MTH_1463 is an uncharacterized protein from Methanothermobacter thermautotrophicus. The site considered here was formed from loops, strands and a stretch of helix, and an 84-residue minibinder met it through its second and third helices. All structures and binding effects described below came from computation rather than measurement.

Target sequence: MEVFVMSTSLGDEVIVMQSRSYSCGPAALATVLRNLGVNCTEAELAELAGTDESGTTMYGLIVAATSKGLRARGVKMELNDLRKNHIVFVKYGDTCHYTVIMSMDERNVTLADPALGRITVKREIFSRIFTGNVLVVERPCD

Starting binder: MSEEERKEAIAKVEMKGFENYIENLLELLKKTDDPKMKEMYKQAIDRAQITIYLQLLEMLESNKELGERFKKVQEKVREEVAKQ

In silico complex, binder last:
């Protein structure tokens, strides 16, 4: 309730919603690829990443992004290092989830979440679910 | 009633509502043979778990009873969804 807010977006960023309970990884990747100008469906990325009922590995997402011509790497980061389009691995108790950073300020983190859509979470709350594991996806130089 | 006691009472009401909601969704999941409906129920279950966790995180960390109740729900969901 007070710890997160569903907000209306100003702008035309598109959030790819997960189509399956286990497809948050490829959905997150699809959102980021669209923001980078690469039009690709969640289903295509799920196939490339080897997504199954157990979810998607970071390695699988790297393979999928690379197959689409992007650079991708898994990195351990502190909260202050997070930037727009970082795909972050979070945990809700025992449940693992991928979500996407839209923006961050001193008090809040706004996420393009594959399950919930655009949400804003207090920075303090986000710090408790963030594992430090980040997938960075970038267009190649040149 | 202290502020802490009031927050705890509210959280217990929200936890009970969440537990009931999940139980209802799990029953629907068990009864349907339609793959699209199964997927809809699984996703609703996931959204509910994420939402309540974010709403109650501080209380789930500080109140052992509520923390254990949430963990129990997650365990039950994993077991039941695996059967579907």
């Amino acid at each position: 309730m007070e710890v997160f807010v569903m907000s209306t977006s100003l702008g035309d960023e598109v959030i790819v919603m997960q189509s399956r309970s286990y497809s948050c990884g490829p959905a997150a990747l699809a959102t980021v690829l669209r923001n980078l100008g690469v039009n690709c469906t969640e289903a295509e990325l799920a196939e490339l990443a080897g997504t199954d009922e157990s979810g998607t590995t970071m390695y699988g997402l790297i393979v999928a992004a690379t197959s689409k011509g992007l650079r991708a790497r898994g990195v351990k980061m502190e909260l202050n290092d997070l930037r727009k389009n970082h795909i972050v691995f979070v945990k809700y108790g025992d449940t693992c989830h991928y979500t996407v950073i839209m923006s961050m300020d001193e008090r809040n983190v706004t996420l393009a979440d594959p399950a919930l859509g655009r949400i804003t979470v207090k920075r303090e709350i986000f710090s408790r679910i963030f594992t430090g594991n980040v997938l960075v996806v970038e267009r190649p130089c040149d | 009633m202290s502020e802490e006691e009031r927050k705890e009472a509210i959280a217990k009401v929200e936890m009970k509502g969440f537990e009931n909601y999940i139980e209802n969704l799990l029953e629907l999941l068990k009864k349907t043979d339609d793959p699209k409906m199964k997927e809809m129920y699984k996703q609703a279950i996931d959204r509910a778990q994420i939402t309540i966790y974010l709403q109650l995180l501080e209380m789930l960390e500080s109140n052992k009873e509520l923390g254990e109740r949430f963990k129990k729900v997650q365990e039950k969901v994993r077991e039941e969804v695996a059967k579907q």

Each mutant was made from, and compared with, the working design, meaning the best binder up to that point.

## Mutant 1: E14Y+L54E

Binder Glu14, in helix 1, only grazed target Met1, while Leu54, in helix 2, rested on target Phe4. The double mutant E14Y+L54E underperformed in silico. It adopted a different pose, with Tyr14 brushing target Lys122 and Glu54 lacking a steady partner. A carboxylate probably suited the nonpolar surface poorly, although the two substitutions were not separated.

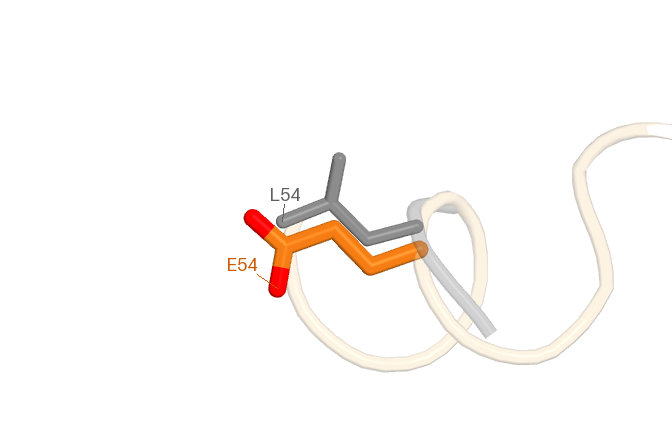
L54E, with the old binder laid onto the new pose, the old side chain gray and the new one orange; target residues, blue in close-ups, are too distant to appear. Only one of the repeated predictions is pictured each time, with dashes for its possible hydrogen bonds; the text follows the consensus of the predictions, so the two can differ.

## Mutant 2: E61I+R78Q

E61I+R78Q replaced two binder residues that formed salt bridges, Glu61 of helix 2 with target Arg128 and Arg78 of helix 3 with target Asp94. This mutant was expected to be a much weaker binder. It could not be placed reliably on the target, plausibly because neither neutral replacement could supply the complementary charge.

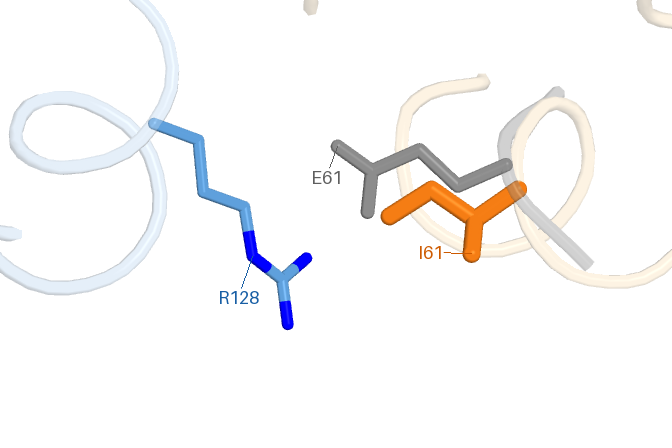
E61I beside target Arg128, with the mutant laid onto the earlier design's pose.

## Mutant 3: I50L+L54Y

Binder Ile50 lay against target Tyr92 and Leu116, one helical turn from the contact between Leu54 and target Phe4. Changing both, in I50L+L54Y, gave a design that underperformed severely in silico. Its pose was uncertain. Altered branching at 50, added bulk at 54, or both may have spoiled the hydrophobic fit.

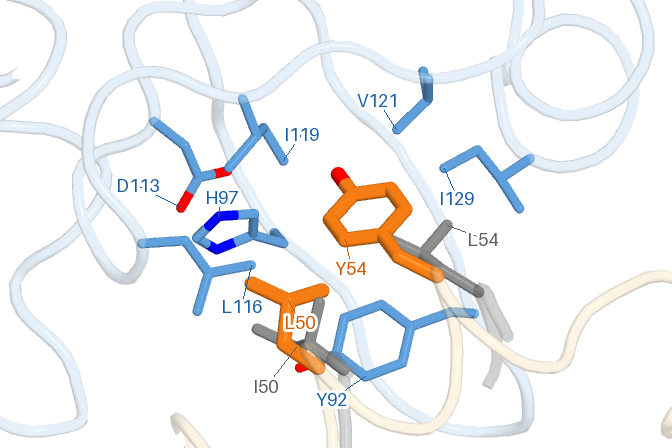
I50L+L54Y among target residues including Tyr92, Leu116, Val121 and Ile129.

## Mutant 4: T51Y

T51Y placed an aromatic ring in helix 2, where threonine had touched target Phe4. Weaker binding was predicted. Tyr51 kept no steady contact with the target, suggesting that the ring was too large to settle where threonine had been.

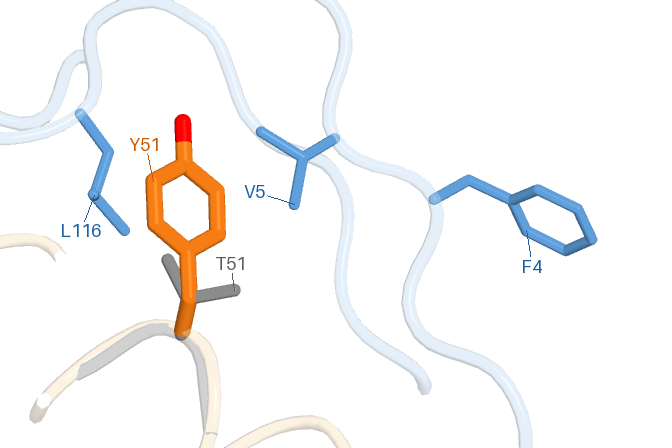
T51Y with target Phe4, Val5 and Leu116.

## Mutant 5: E39P

Early in helix 2, binder Glu39 lay along target Arg20, formed a salt bridge with it and hydrogen-bonded to the backbone of target Ser21. E39P underperformed the working design in silico. Proline merely skimmed target Ser19 and Arg20, and binder Gln43 lost its packing on that loop. New contacts from binder Asp46 and Arg47 apparently did not make up for the missing polar interactions.

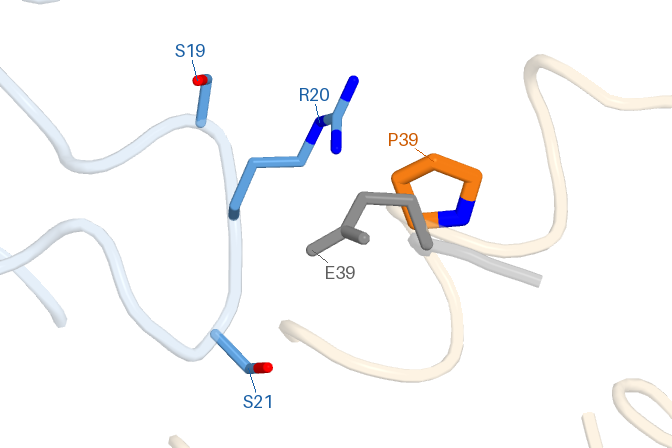
E39P beside target Ser19, Arg20 and Ser21.

## Mutant 6: Q43S

Q43S shortened a helix 2 glutamine that hydrogen-bonded to the backbone of target Ser19 and leaned on Arg20 and Ser21. The result was expected to be a weaker binder. Ser43 made no lasting contact, probably for lack of reach, and other interactions lapsed too, including the hydrogen bond from binder Glu39 to target Ser21.

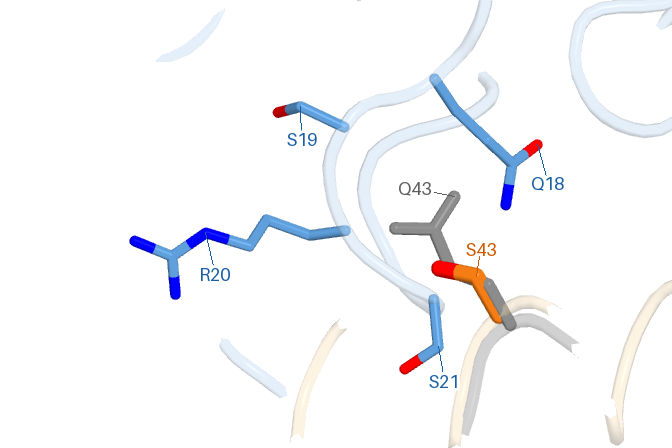
Q43S with the target loop from Gln18 to Ser21.

## Mutant 7: Y53W

Binder Tyr53, in helix 2, nestled against target Tyr92, Gly93 and Ile129 and hydrogen-bonded to the Gly93 backbone. In silico, Y53W underperformed by a wide margin. Tryptophan kept those neighbours but lost the hydrogen bond, while binder Thr51 and Leu54 left target Phe4. Aromatic packing alone seemed insufficient without tyrosine's shape and hydroxyl.

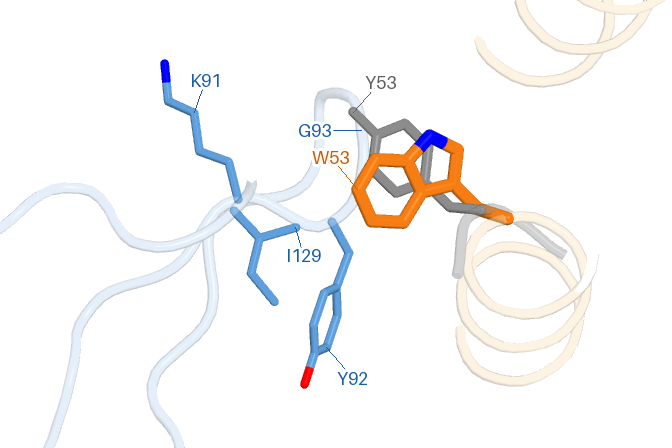
Y53W with target Lys91, Tyr92, Gly93 and Ile129.

## Mutant 8: L54Y

L54Y, now on its own, replaced the binder leucine that contacted target Phe4. Much weaker binding was expected, and no dependable pose emerged. This substitution was therefore enough to produce a setback like that of mutant 3, leaving the effect of I50L unknown. Taken with the glutamate mutant, it suggested a preference for a nonpolar side chain of moderate size.

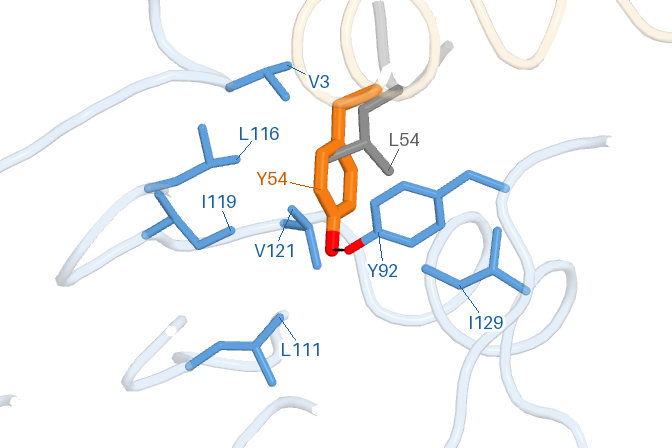
L54Y among target residues including Tyr92, Leu116, Ile119, Val121 and Ile129.

## Mutant 9: E61K

E61K reversed the charge of the binder glutamate paired with target Arg128. The mutant greatly underperformed in silico. Lys61 scarcely met the arginine, and binder Glu58 lost its own salt bridge to that residue. Repulsion between the positive side chains was the likely cause.

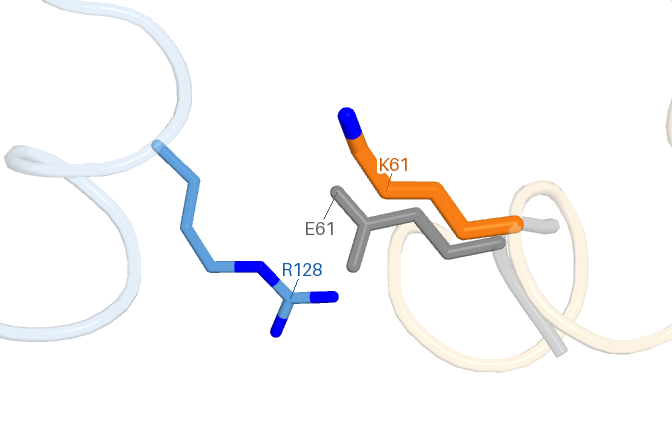
E61K next to target Arg128.

## Mutant 10: E39S

In E39S, a small polar residue replaced the binder glutamate that engaged target Arg20 and Ser21. It was predicted to bind more weakly than the working design. Ser39 made only glancing contact with target Ser19 and Arg20. Because serine and proline both fell short, loss of the carboxylate offered a simpler explanation than any backbone effect peculiar to proline.

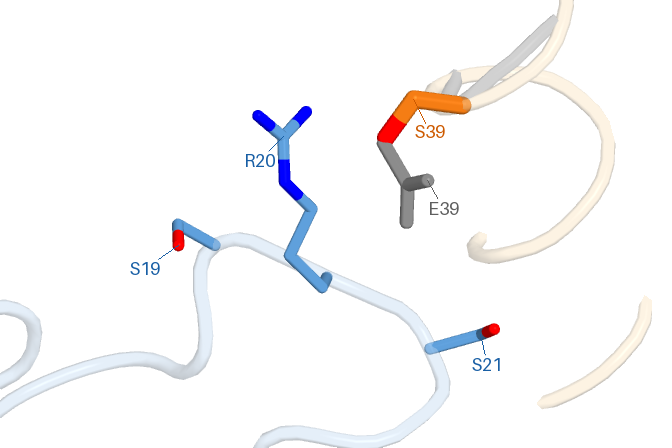
E39S beside target Ser19, Arg20 and Ser21.

## Mutant 11: Y53L

Y53L removed both the binder ring that touched target Tyr92, Gly93 and Ile129 and the hydrogen bond to Gly93. A far weaker binder was expected. The pose shifted, leaving Leu53 against target Tyr92 and Thr95, and binder Ile50, Thr51 and Leu54 each lost packing, although new contacts formed elsewhere. As with tryptophan, the result suggested that tyrosine helped hold helix 2 in register.

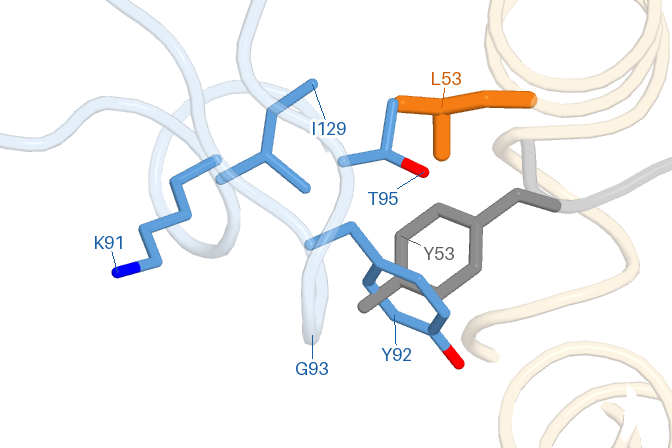
Y53L with target Lys91, Tyr92, Gly93, Thr95 and Ile129.

## Mutant 12: Q43E

Binder Gln43, which hydrogen-bonded to the backbone of target Ser19, became an acid of similar size in Q43E. This design underperformed heavily in silico and had no well-defined pose. Glutamine's amide can donate a hydrogen bond to a backbone carbonyl, whereas a carboxylate cannot. Alongside Q43S, this implied a need for both length and a donor.

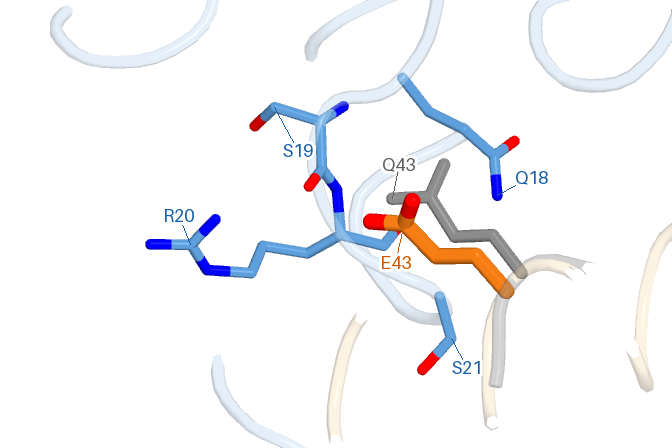
Q43E with target Gln18, Ser19, Arg20 and Ser21.

## Mutant 13: G17E+T51I

G17E+T51I altered a helix 1 glycine with no steady target contact and the helix 2 threonine lying on target Phe4. The pair outperformed the starting binder in silico and became the working design. Glu17 also lacked a steady partner, but Ile51 reached both Phe4 and Leu116 of the target. Isoleucine keeps threonine's branching while replacing its hydroxyl with hydrocarbon, which plausibly suited this patch better than tyrosine's bulk. Replacing glycine may also have stabilized helix 1, so neither substitution could take sole credit.

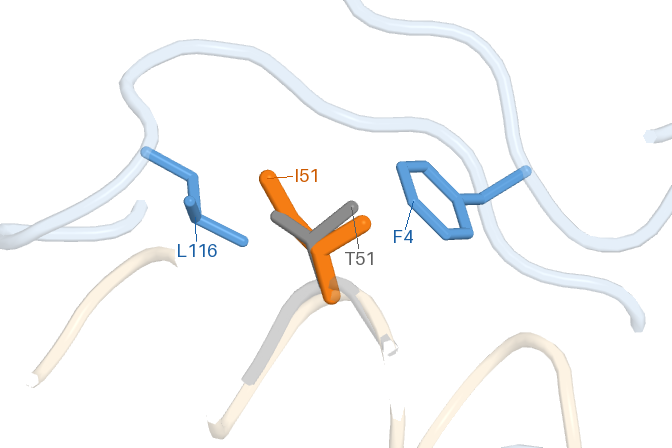
T51I with target Phe4 and Leu116.

## Mutant 14: E58P

In the new working design, binder Glu58, late in helix 2, made only marginal contact with target Arg128. E58P was expected to be a stronger binder and was carried forward. Pro58 sat against target Ile125. Proline usually strains a helix, but here its compact nonpolar ring may have suited the isoleucine. It also removed a negative charge that had lain near target Glu124 in the starting complex.

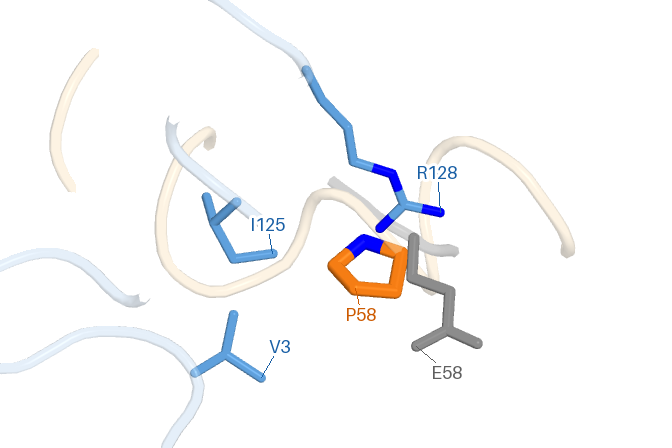
E58P with target Val3, Ile125 and Arg128.

## Mutant 15: R47A

R47A cut back a helix 2 arginine that lay across target Ala115 and Leu116. The mutant underperformed sharply in silico, and its position on the target could not be established. Arg47 had formed no salt bridge with the target, so its value probably lay in the packing surface of its long side chain.

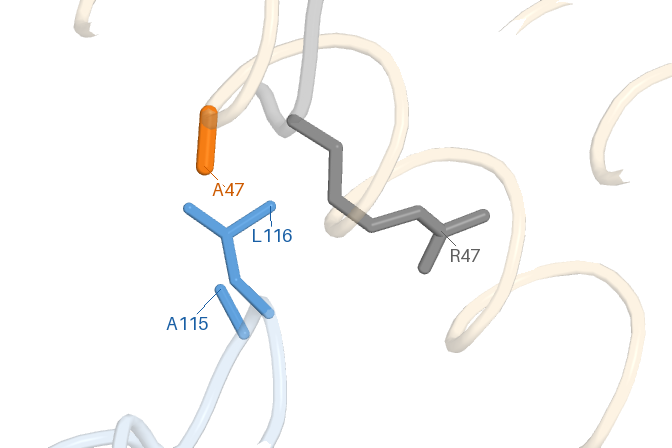
R47A beside target Ala115 and Leu116.

## Mutant 16: Q74L

From helix 3, binder Gln74 hydrogen-bonded to target Thr95 and to the backbone of Tyr92 and Asp94. With Q74L, predicted binding was far weaker. Leu74 found no stable partner, and the salt bridge from binder Arg78 to target Asp94 disappeared. Leucine's side chain cannot form hydrogen bonds, which likely loosened helix 3 from this polar turn.

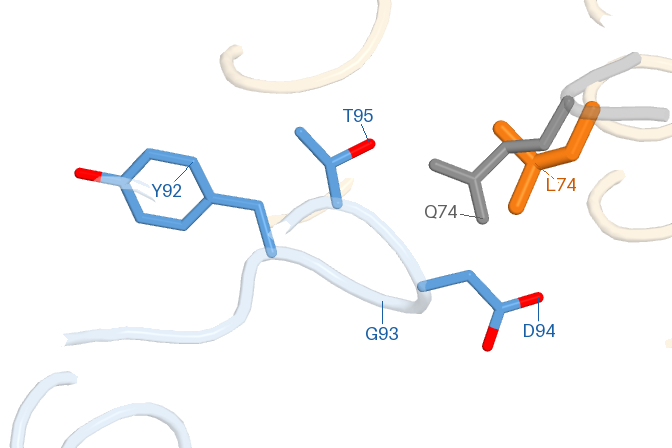
Q74L with target Tyr92, Gly93, Asp94 and Thr95.

## Mutant 17: D46Q

D46Q lengthened and neutralized a helix 2 aspartate that only just reached target Ser21. It outperformed the working design in silico and was retained. Gln46 hydrogen-bonded to target Gln18 and to the backbone of Ser21, against which it also packed. The extra methylene and the amide probably supplied the reach and hydrogen bonding that this loop could use.

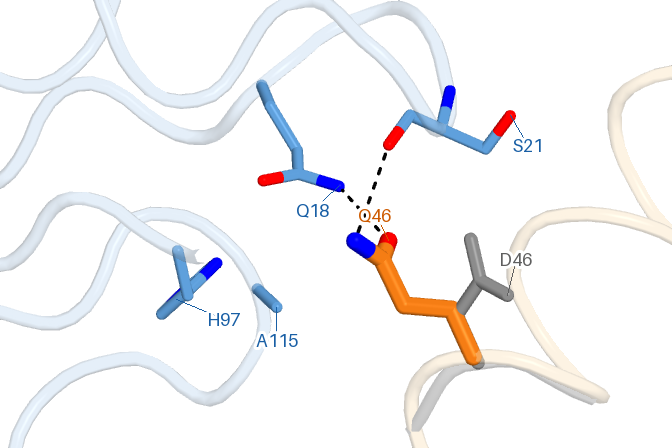
D46Q with target Gln18, Ser21, His97 and Ala115.

## The final design and the target's preferences

The best design overall was G17E+D46Q+T51I+E58P. It had a confidently modelled interface and was expected to be a much stronger binder than the starting design.

Final binder: MSEEERKEAIAKVEMKEFENYIENLLELLKKTDDPKMKEMYKQAIQRAQIIIYLQLLPMLESNKELGERFKKVQEKVREEVAKQ

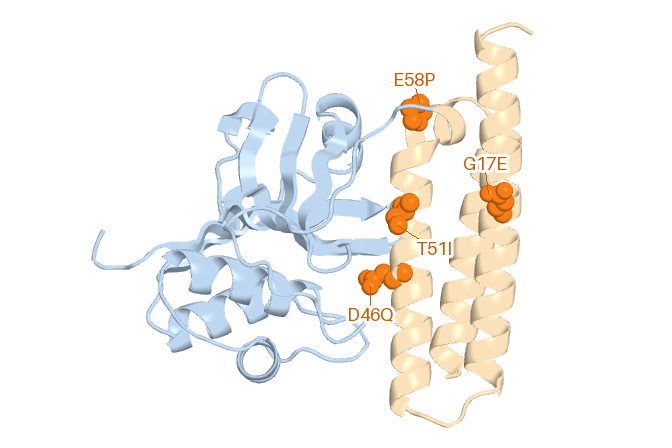
The final complex, with the target pale blue, the binder pale orange and the side chains that differ from the start shown as orange spheres.

The predictions favored a hydrophobic centre on binder helix 2. Ile50, Ile51 and Leu54 together covered target Phe4, Met6, Tyr92, Leu116, Val121 and Ile129. They were flanked by the long Arg47, lying on target Ala115 and Leu116, and the compact Pro58, on target Ile125. Binder position 53 did best as tyrosine, which combined packing with a hydrogen bond to target Gly93.

Around this centre, the predictions favored long polar side chains: glutamate at binder position 39 and glutamines at 43 and 46 for the target loop from Gln18 to Ser21, and glutamine at 74 for the turn from Tyr92 to Thr95. Binder Glu61 and Arg78 complemented target Arg128 and Asp94, although Arg78 was never changed alone. The computed outcomes argued against tyrosine at binder positions 51 and 54, an acid at 43 and probably 54, a positive charge at 61, a nonpolar residue at 74, and shorter side chains at 39, 43 and 47.